Q: The target is a methylene-tetrahydrofolate reductase C-terminal domain-containing protein, or possibly one domain of it: MAHEHFTCPFSHLILSGRCGCQFGAKDCVAEKEFGSCLNHNASDACQAVYYHLRDNSDFVLKTHHVNNLSVGQQSKIKMGGLLALQELMGVDNGDKIDDIKTLVTKIHINYLDLSRIPFSKLMPRIAKFKFRKKP

The starting binder is an antibody Fv: VH: QVQLVQSGAEVKKPGASVKVSCKAFGYTSSFYYMHWVRQAPGQGLEWVGWILFPSGKTRYAQKFQGRVTMTRDTSISTAYMELSRLRSDDTAVYYCARDLLGLDDGMDSWGQGTMVTVSS VL: DIQMTQSPSSVSASVGDRVTIACQASQYINNFLNWYQQRPGKAPQLLIYAASNLRSGVPSRFSGSGSGTDFTLTINSLQPEDFATYYCQQTDNSVRTFGGGTKLEIK

Modelled complex:
Amino acid sequence: MAHEHFTCPFSHLILSGRCGCQFGAKDCVAEKEFGSCLNHNASDACQAVYYHLRDNSDFVLKTHHVNNLSVGQQSKIKMGGLLALQELMGVDNGDKIDDIKTLVTKIHINYLDLSRIPFSKLMPRIAKFKFRKKP
Amino acid sequence: QVQLVQSGAEVKKPGASVKVSCKAFGYTSSFYYMHWVRQAPGQGLEWVGWILFPSGKTRYAQKFQGRVTMTRDTSISTAYMELSRLRSDDTAVYYCARDLLGLDDGMDSWGQGTMVTVSS
Amino acid sequence: DIQMTQSPSSVSASVGDRVTIACQASQYINNFLNWYQQRPGKAPQLLIYAASNLRSGVPSRFSGSGSGTDFTLTINSLQPEDFATYYCQQTDNSVRTFGGGTKLEIK
Repeated sequence: MAHEHFTCPFSHLILSGRCGCQFGAKDCVAEKEFGSCLNHNASDACQAVYYHLRDNSDFVLKTHHVNNLSVGQQSKIKMGGLLALQELMGVDNGDKIDDIKTLVTKIHINYLDLSRIPFSKLMPRIAKFKFRKKP
Repeated sequence: QVQLVQSGAEVKKPGASVKVSCKAFGYTSSFYYMHWVRQAPGQGLEWVGWILFPSGKTRYAQKFQGRVTMTRDTSISTAYMELSRLRSDDTAVYYCARDLLGLDDGMDSWGQGTMVTVSS
Repeated sequence: DIQMTQSPSSVSASVGDRVTIACQASQYINNFLNWYQQRPGKAPQLLIYAASNLRSGVPSRFSGSGSGTDFTLTINSLQPEDFATYYCQQTDNSVRTFGGGTKLEIK
């Protein structure tokens, strides 16, 4: 009876409220909460974008063949990456991502082949990203 | 725009296998599911399964588990569906249909269909 | 698998009529439902996605509504080209399920 939940590669950003998503949800396994996705296609689309960011970030973040990323490295790739992509799409929303799904849709529309994303334009935002102090 | 072109009609005997191909023409994203949907004469649409084109990940309807295999060849933009241990109620038109990642459009492009007839 | 029940299985109507087709899911599927049109001898075509969003190029006389388990396709001012079979499809999980179809016939 429960809705099926799918992987959100930006789970911590959804759970913490740092990013919004129209398909964002909270799921619990063994009393542990995490952010999840309510739409299968969106989940796969977001994962494609995340793995592209991850693969292209290996040199800059010195993460070649690292299976487990630090919290700081994850923040740079995920939040830094999403903010860089938002800027690339011409959206001026400061340090806020209102809907990850909308952004990911724009990326797939504009870059039918994700390898065509100009990663060099994303690098400054990714490499230097740090979370602001919580209010 | 993408155009999906399927292989030609097949006539098979019970117990045989059939492999249908679906080739995508036009410059298009490789980030999509290719669905297979069949329709027996005079009947409704029945979803068989999908293959996620970039990875080869698959999902099949429970009814077809163990008899269907979906594959793809990324170098020629072609998806395949193979159905084994055929029986007469597998007689149907088999469609391929594209479902783009990141869009909400559903199965937005369909092949012309491939008639598979299973008779003794 | 999620079961999708369409009603009626067929309907007769005249040009200019308003027609309503229902689709019911066996469990809650939020708004993850599509509608397809299939004209005789042709492959299906996507009409509506996410319950209520018209695909580009679909005439505005088509509309979709509903969420949860109960969904409706409405055709206002029926045209000759609208005589076809209509299918709903759930997209709530990784398995896809079509409804049984509703054949729309000219009266």

Where is the site?

A: It spans helical stretches from His40 to His52 and around Lys101 to Arg116, plus nearby loops and the N-terminus. Target residues have no prefix, while H: and L: mark the antibody's heavy and light chains, each numbered sequentially. Every structure and verdict on binding here comes from computation, not from experiment.

Q: The first round pairs H:p.Tyr27Phe in CDR-H1 with H:p.Gly102Thr in CDR-H3. The tyrosine has no lasting target contact, while the glycine's backbone hydrogen-bonds to Asn41, Lys101 and Thr105. What happens?

A: The pair is predicted to be very harmful, and no reliable complex emerges. Threonine may crowd a place where the backbone must approach closely, though neither swap is tested alone. The start remains the working design.

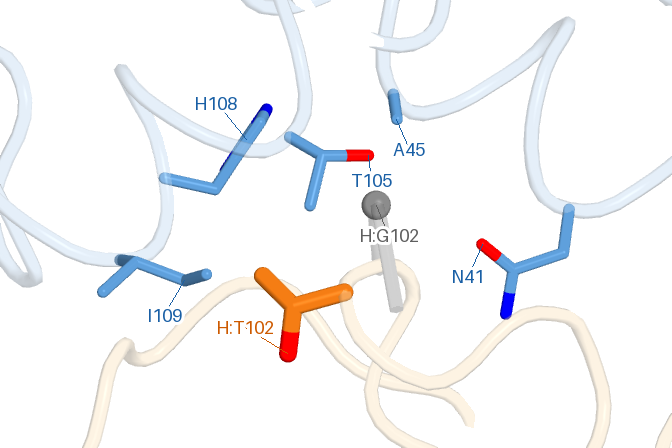
H:p.Gly102Thr is shown with the old residue gray, the new one orange, and target residues Asn41, Ala45, Thr105, His108 and Ile109 blue. The close-ups each come from a single predicted structure, whose polar contacts are dashed; only those that persist from model to model count as bonds in the text.

Q: What about H:p.Ser30Ile in CDR-H1, where the serine only grazes Leu112?

A: It is a predicted gain and joins the working design. The isoleucine has no consistent target contact, although elsewhere L:Asp92 now rests against His3. The contacts do not really explain the improvement.

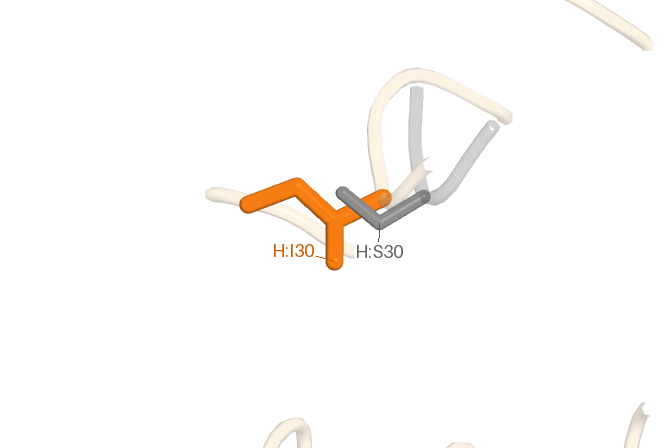
H:p.Ser30Ile is shown with no target residue close enough to draw.

Q: In CDR-H3, H:Leu101 lies against Asp44 and Ala45. How does H:p.Leu101Asp fare?

A: It brings a large predicted loss, so leucine stays. The antibody can no longer be placed with confidence, plausibly because a carboxylate gives up nonpolar packing and repels Asp44.

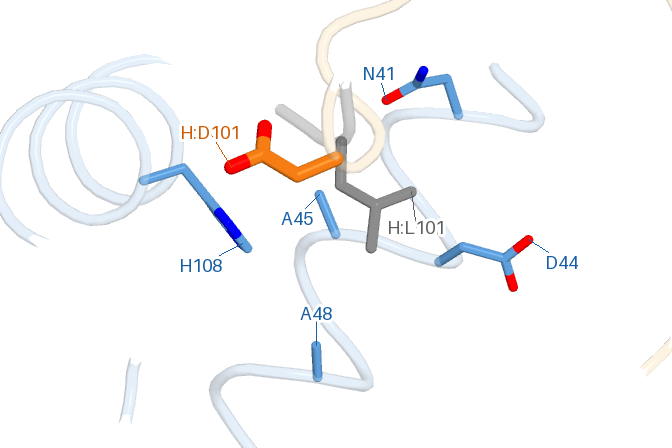
H:p.Leu101Asp appears with target residues Asn41, Asp44, Ala45, Ala48 and His108.

Q: Its neighbor H:Leu100 hydrogen-bonds to Asn41 through the backbone. What does H:p.Leu100Ser do?

A: This swap is predicted to be very harmful and is dropped, with no dependable binding geometry. Serine offers the same backbone groups, so that contact does not explain it. Perhaps the leucine side chain supports the shape of CDR-H3.

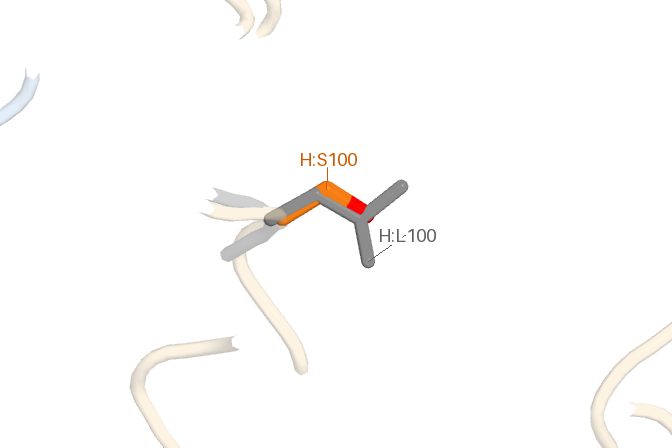
H:p.Leu100Ser appears with no target residue in drawing range.

Q: H:Tyr33 in CDR-H1 hydrogen-bonds to His40 and Asp44, and presses against both and Asn41. What comes of H:p.Tyr33Arg?

A: A large predicted loss, so tyrosine is retained. The modelled complex becomes uncertain. Arginine could in principle pair with Asp44, but it probably cannot replace a rigid ring that packs while positioning a hydroxyl.

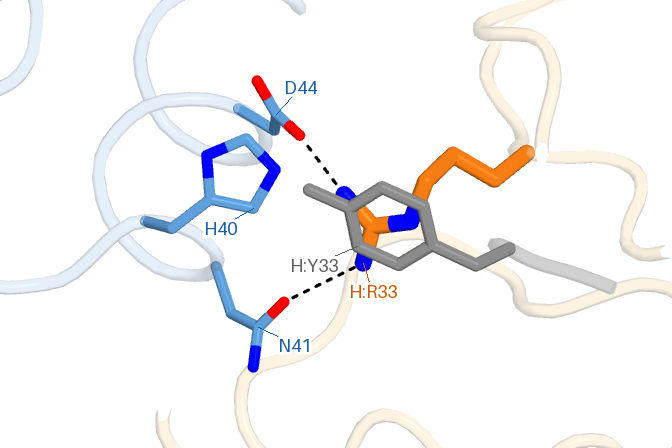
H:p.Tyr33Arg is drawn beside target residues His40, Asn41 and Asp44.

Q: And H:p.Leu101Arg, at the leucine touching Asp44 and Ala45?

A: The predicted loss is again large, with no trustworthy placement, and the swap is discarded. Since both charges fail here, the likely need is a nonpolar side chain that fits against the helix.

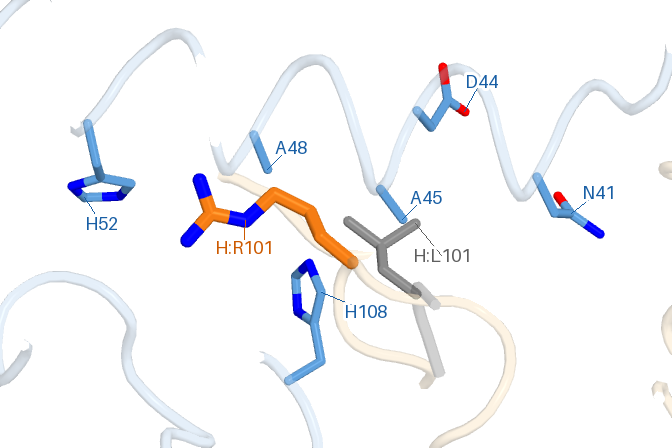
H:p.Leu101Arg is shown among target residues including Asp44, Ala45, Ala48 and His52.

Q: In the working design, H:Phe31 of CDR-H1 contacts Ala48, His108, Asp113 and Leu114. How does H:p.Phe31Tyr compare?

A: It is predicted to be helpful and is carried forward. The ring still meets Ala48, Asp113 and Leu114, though not His108. Elsewhere H:Asp105 gains a hydrogen bond to Asn39, while the H:Asp104 salt bridge to Lys101 and the L:Asp92 packing against His3 disappear. Tyrosine may suit this partly polar patch, but no new bond of its own accounts for the gain.

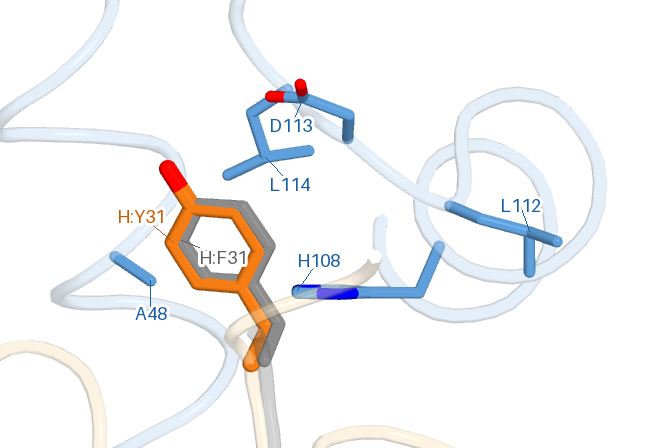
H:p.Phe31Tyr appears with target residues Ala48, His108, Leu112, Asp113 and Leu114.

Q: This round applies H:p.Tyr33Arg to the updated design, where the tyrosine still engages His40, Asn41 and Asp44. What is the result?

A: Once more it is predicted to be very harmful, leaving no credible complex. The nearby H:Tyr31 apparently cannot compensate, and H:Tyr33 stays.

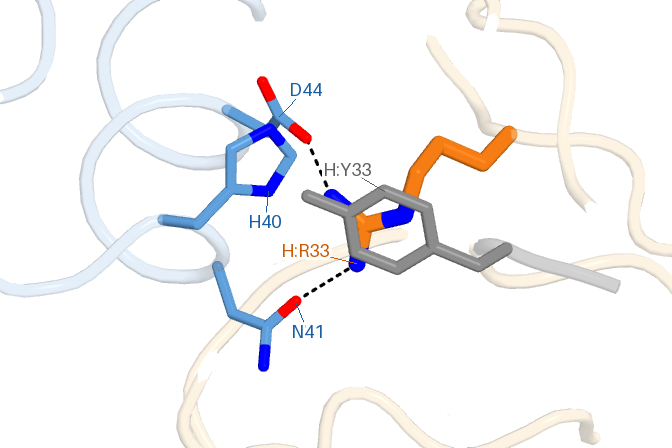
H:p.Tyr33Arg is shown with target residues His40, Asn41 and Asp44.

Q: H:Asp99 in CDR-H3 hydrogen-bonds to Asn41. What follows from H:p.Asp99Arg?

A: A large predicted loss follows, and the working design is unchanged. No reliable arrangement is found. A much longer, oppositely charged side chain may disturb the loop's fit around Asn41.

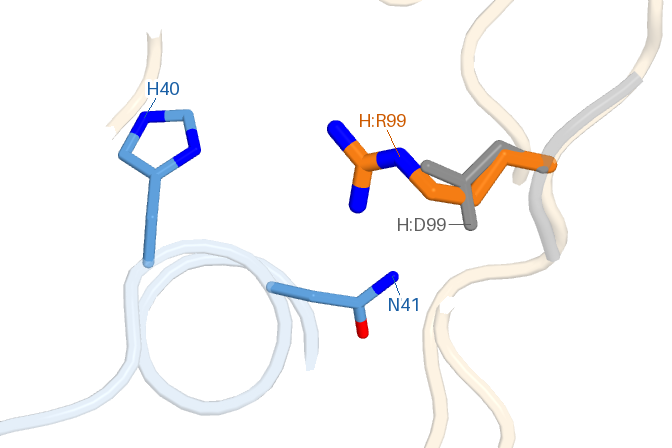
H:p.Asp99Arg is drawn near target residues His40 and Asn41.

Q: H:Tyr31 sits against Ala48, Asp113 and Leu114. What about H:p.Tyr31Arg?

A: That is predicted to be very harmful and is not kept. The antibody's position becomes uncertain. Despite the nearby Asp113, a flexible cation is probably a poor cover for nonpolar Ala48 and Leu114.

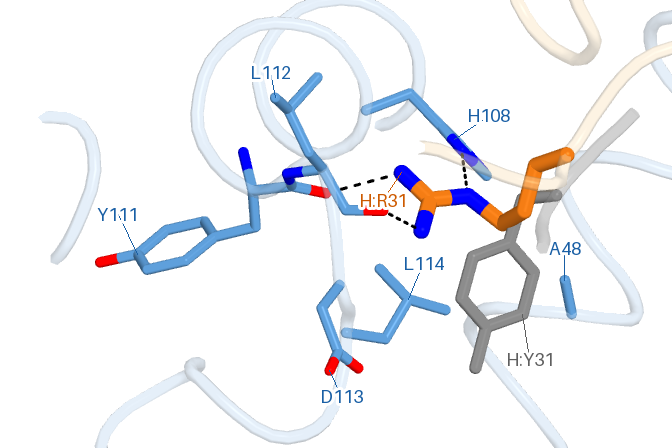
H:p.Tyr31Arg appears among target residues including Ala48, His108, Asp113 and Leu114.

Q: In CDR-L1, L:Phe32 leans on Phe23 and Asn39. How does L:p.Phe32Tyr turn out?

A: It is a predicted loss, though a smaller one, so phenylalanine stays. Tyrosine only skims those residues. H:Ser29 gains contact with Asp113, and L:Arg96 and the L:Asn93 backbone hydrogen-bond to His40. However, H:Tyr33 loses its packing against Asn41, H:Trp50 its packing against His40, and H:Asp99 its bond to Asn41. Accommodating the hydroxyl may shift the wider interface.

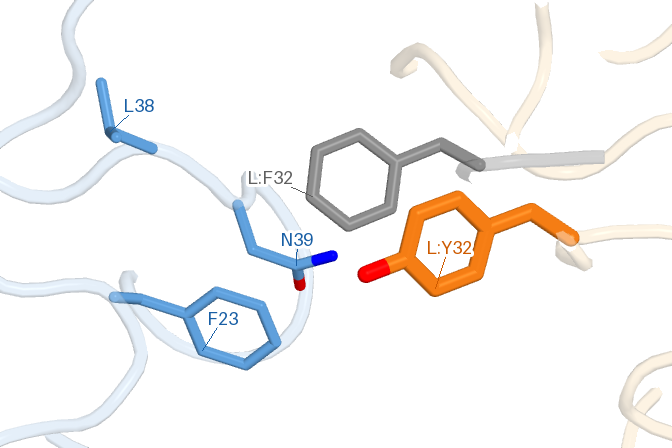
L:p.Phe32Tyr is shown beside target residues Phe23, Leu38 and Asn39.

Q: What does H:p.Tyr31Ile do, replacing the ring against Ala48, Asp113 and Leu114?

A: It causes a large predicted loss, with no convincing complex, and is set aside. With phenylalanine and tyrosine accepted, but neither arginine nor isoleucine, this position seems to need an aromatic ring's reach and flat face.

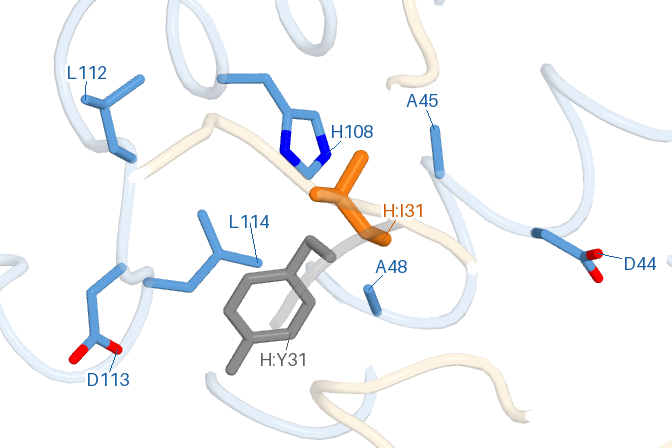
H:p.Tyr31Ile is drawn with target residues including Ala48, Leu112, Asp113 and Leu114.

Q: L:Arg96 in CDR-L3 hardly reaches His40. What is the verdict on L:p.Arg96Tyr?

A: The swap is predicted to be helpful and enters the working design. Tyrosine both packs against His40 and hydrogen-bonds to it. H:Tyr33 adds a bond to the His40 backbone, L:Ser94 meets Phe6, and the H:Asp104 salt bridge to Lys101 returns, while H:Asp105 releases Asn39. A neutral ring with a hydroxyl probably partners histidine better than a long cation does.

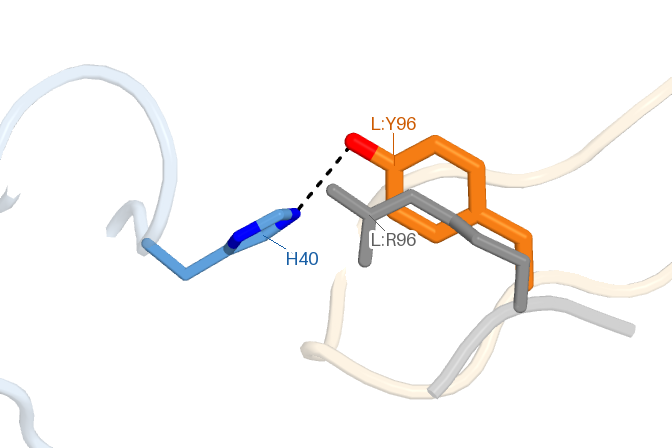
L:p.Arg96Tyr appears beside target residue His40.

Q: In the same loop, L:Asp92 hydrogen-bonds to His3. How about L:p.Asp92Asn?

A: It is predicted to be harmless but no better, so aspartate remains. Asparagine loses the bond and merely brushes His3, Phe6 and Leu38, suggesting that neither the bond nor the charge contributes much.

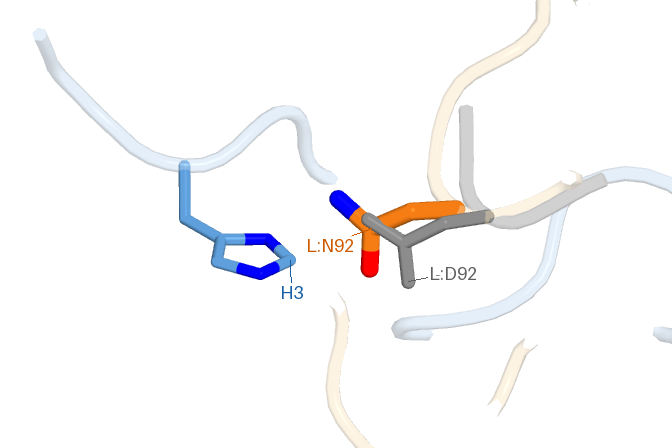
L:p.Asp92Asn is shown with target residue His3.

Q: This round combines H:p.Leu52Asn in CDR-H2 with L:p.Asn93Tyr in CDR-L3. The leucine rests on Asp44, and the asparagine lightly touches Glu4, Phe6 and His40. What happens?

A: Together they give a predicted gain, and both are kept. H:Asn52 hydrogen-bonds to Asp44, and L:Tyr93 lies against Glu4. H:Ile30 forms a backbone-to-backbone bond with Leu112, while H:Tyr31 contacts Leu112 and bonds to the Leu114 backbone. H:Ser29 loses its bond to the Leu112 backbone, and H:Trp50 its packing against His40. An amide plausibly suits Asp44, and a ring offers Glu4 more surface, but the credit cannot be assigned to either swap.

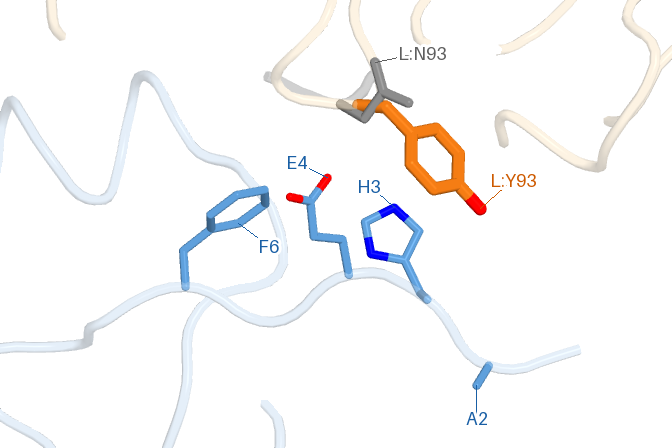
L:p.Asn93Tyr is drawn with target residues Ala2, His3, Glu4 and Phe6.

Q: L:Thr91 in CDR-L3 hydrogen-bonds to His40 through its backbone. What does L:p.Thr91Ser change?

A: The prediction is essentially unchanged, and the working design keeps threonine. Serine makes the same backbone bond, so the extra methyl group appears dispensable.

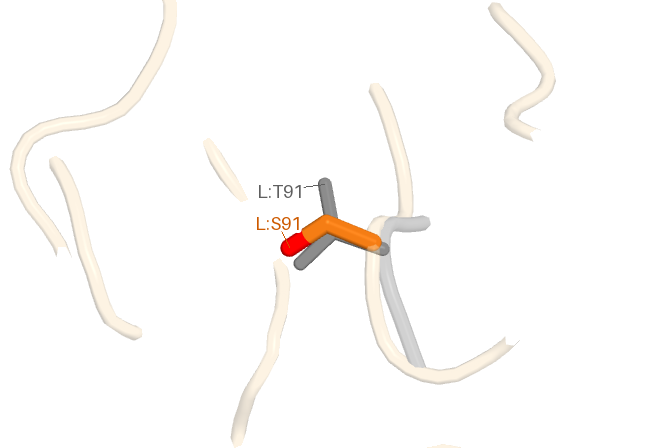
L:p.Thr91Ser is shown with no target residue near enough to include.

Q: In CDR-H1, H:Ser29 touches Leu112, while H:Tyr33 bonds to His40 and Asp44 and also lies against Asn41. How do H:p.Ser29Asp and H:p.Tyr33Val fare together?

A: They are predicted to be very harmful, and neither is adopted. No well-defined complex results. Losing the tyrosine's ring and hydroxyl is a likely cause, consistent with the arginine swaps there, but the new aspartate may contribute.

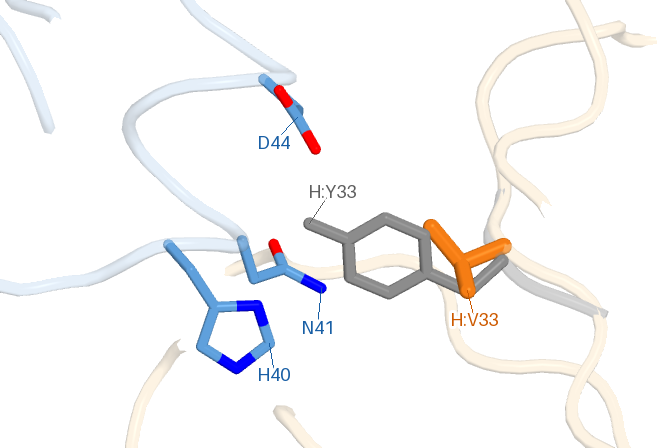
H:p.Tyr33Val appears with target residues His40, Asn41 and Asp44.

Q: Which design ranks best overall?

A: The one carrying H:p.Ser30Ile, H:p.Phe31Tyr, H:p.Leu52Asn, L:p.Asn93Tyr and L:p.Arg96Tyr. It shows a large predicted gain over the start and a confidently modelled interface. Its sequence is: VH: QVQLVQSGAEVKKPGASVKVSCKAFGYTSIYYYMHWVRQAPGQGLEWVGWINFPSGKTRYAQKFQGRVTMTRDTSISTAYMELSRLRSDDTAVYYCARDLLGLDDGMDSWGQGTMVTVSS VL: DIQMTQSPSSVSASVGDRVTIACQASQYINNFLNWYQQRPGKAPQLLIYAASNLRSGVPSRFSGSGSGTDFTLTINSLQPEDFATYYCQQTDYSVYTFGGGTKLEIK

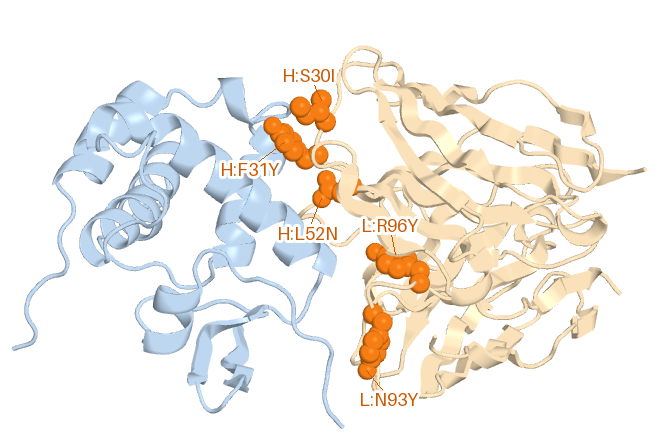
The whole final complex is shown with the target pale blue, the binder pale orange, and side chains that differ from the start as orange spheres.

Q: What does this target want from a binder?

A: The predictions favor rings and hydrogen-bonding groups around His40, Asn41 and Asp44. H:Tyr33 spans that patch, L:Tyr96 engages His40, and Asp44 receives a hydrogen bond from H:Asn52 and a salt bridge from the untested H:Lys57. Over Ala48 and Leu114 they favor an aromatic residue, best of those tried H:Tyr31, which also bonds to His52 in the final model.

In CDR-H3, they favor keeping nonpolar H:Leu100 and H:Leu101, and probably the tiny H:Gly102, with H:Leu103 against Ile109 and H:Asp104 paired with Lys101. Beside Phe23, L:Phe32 does better without a hydroxyl, whereas L:Thr91 and L:Asp92 tolerate conservative swaps.

The changes to avoid, by these predictions, are either charge in place of H:Leu101, arginine in place of H:Asp99, and removal of the ring at H:Tyr31 or H:Tyr33, even where a nearby target aspartate seems to invite a positive charge.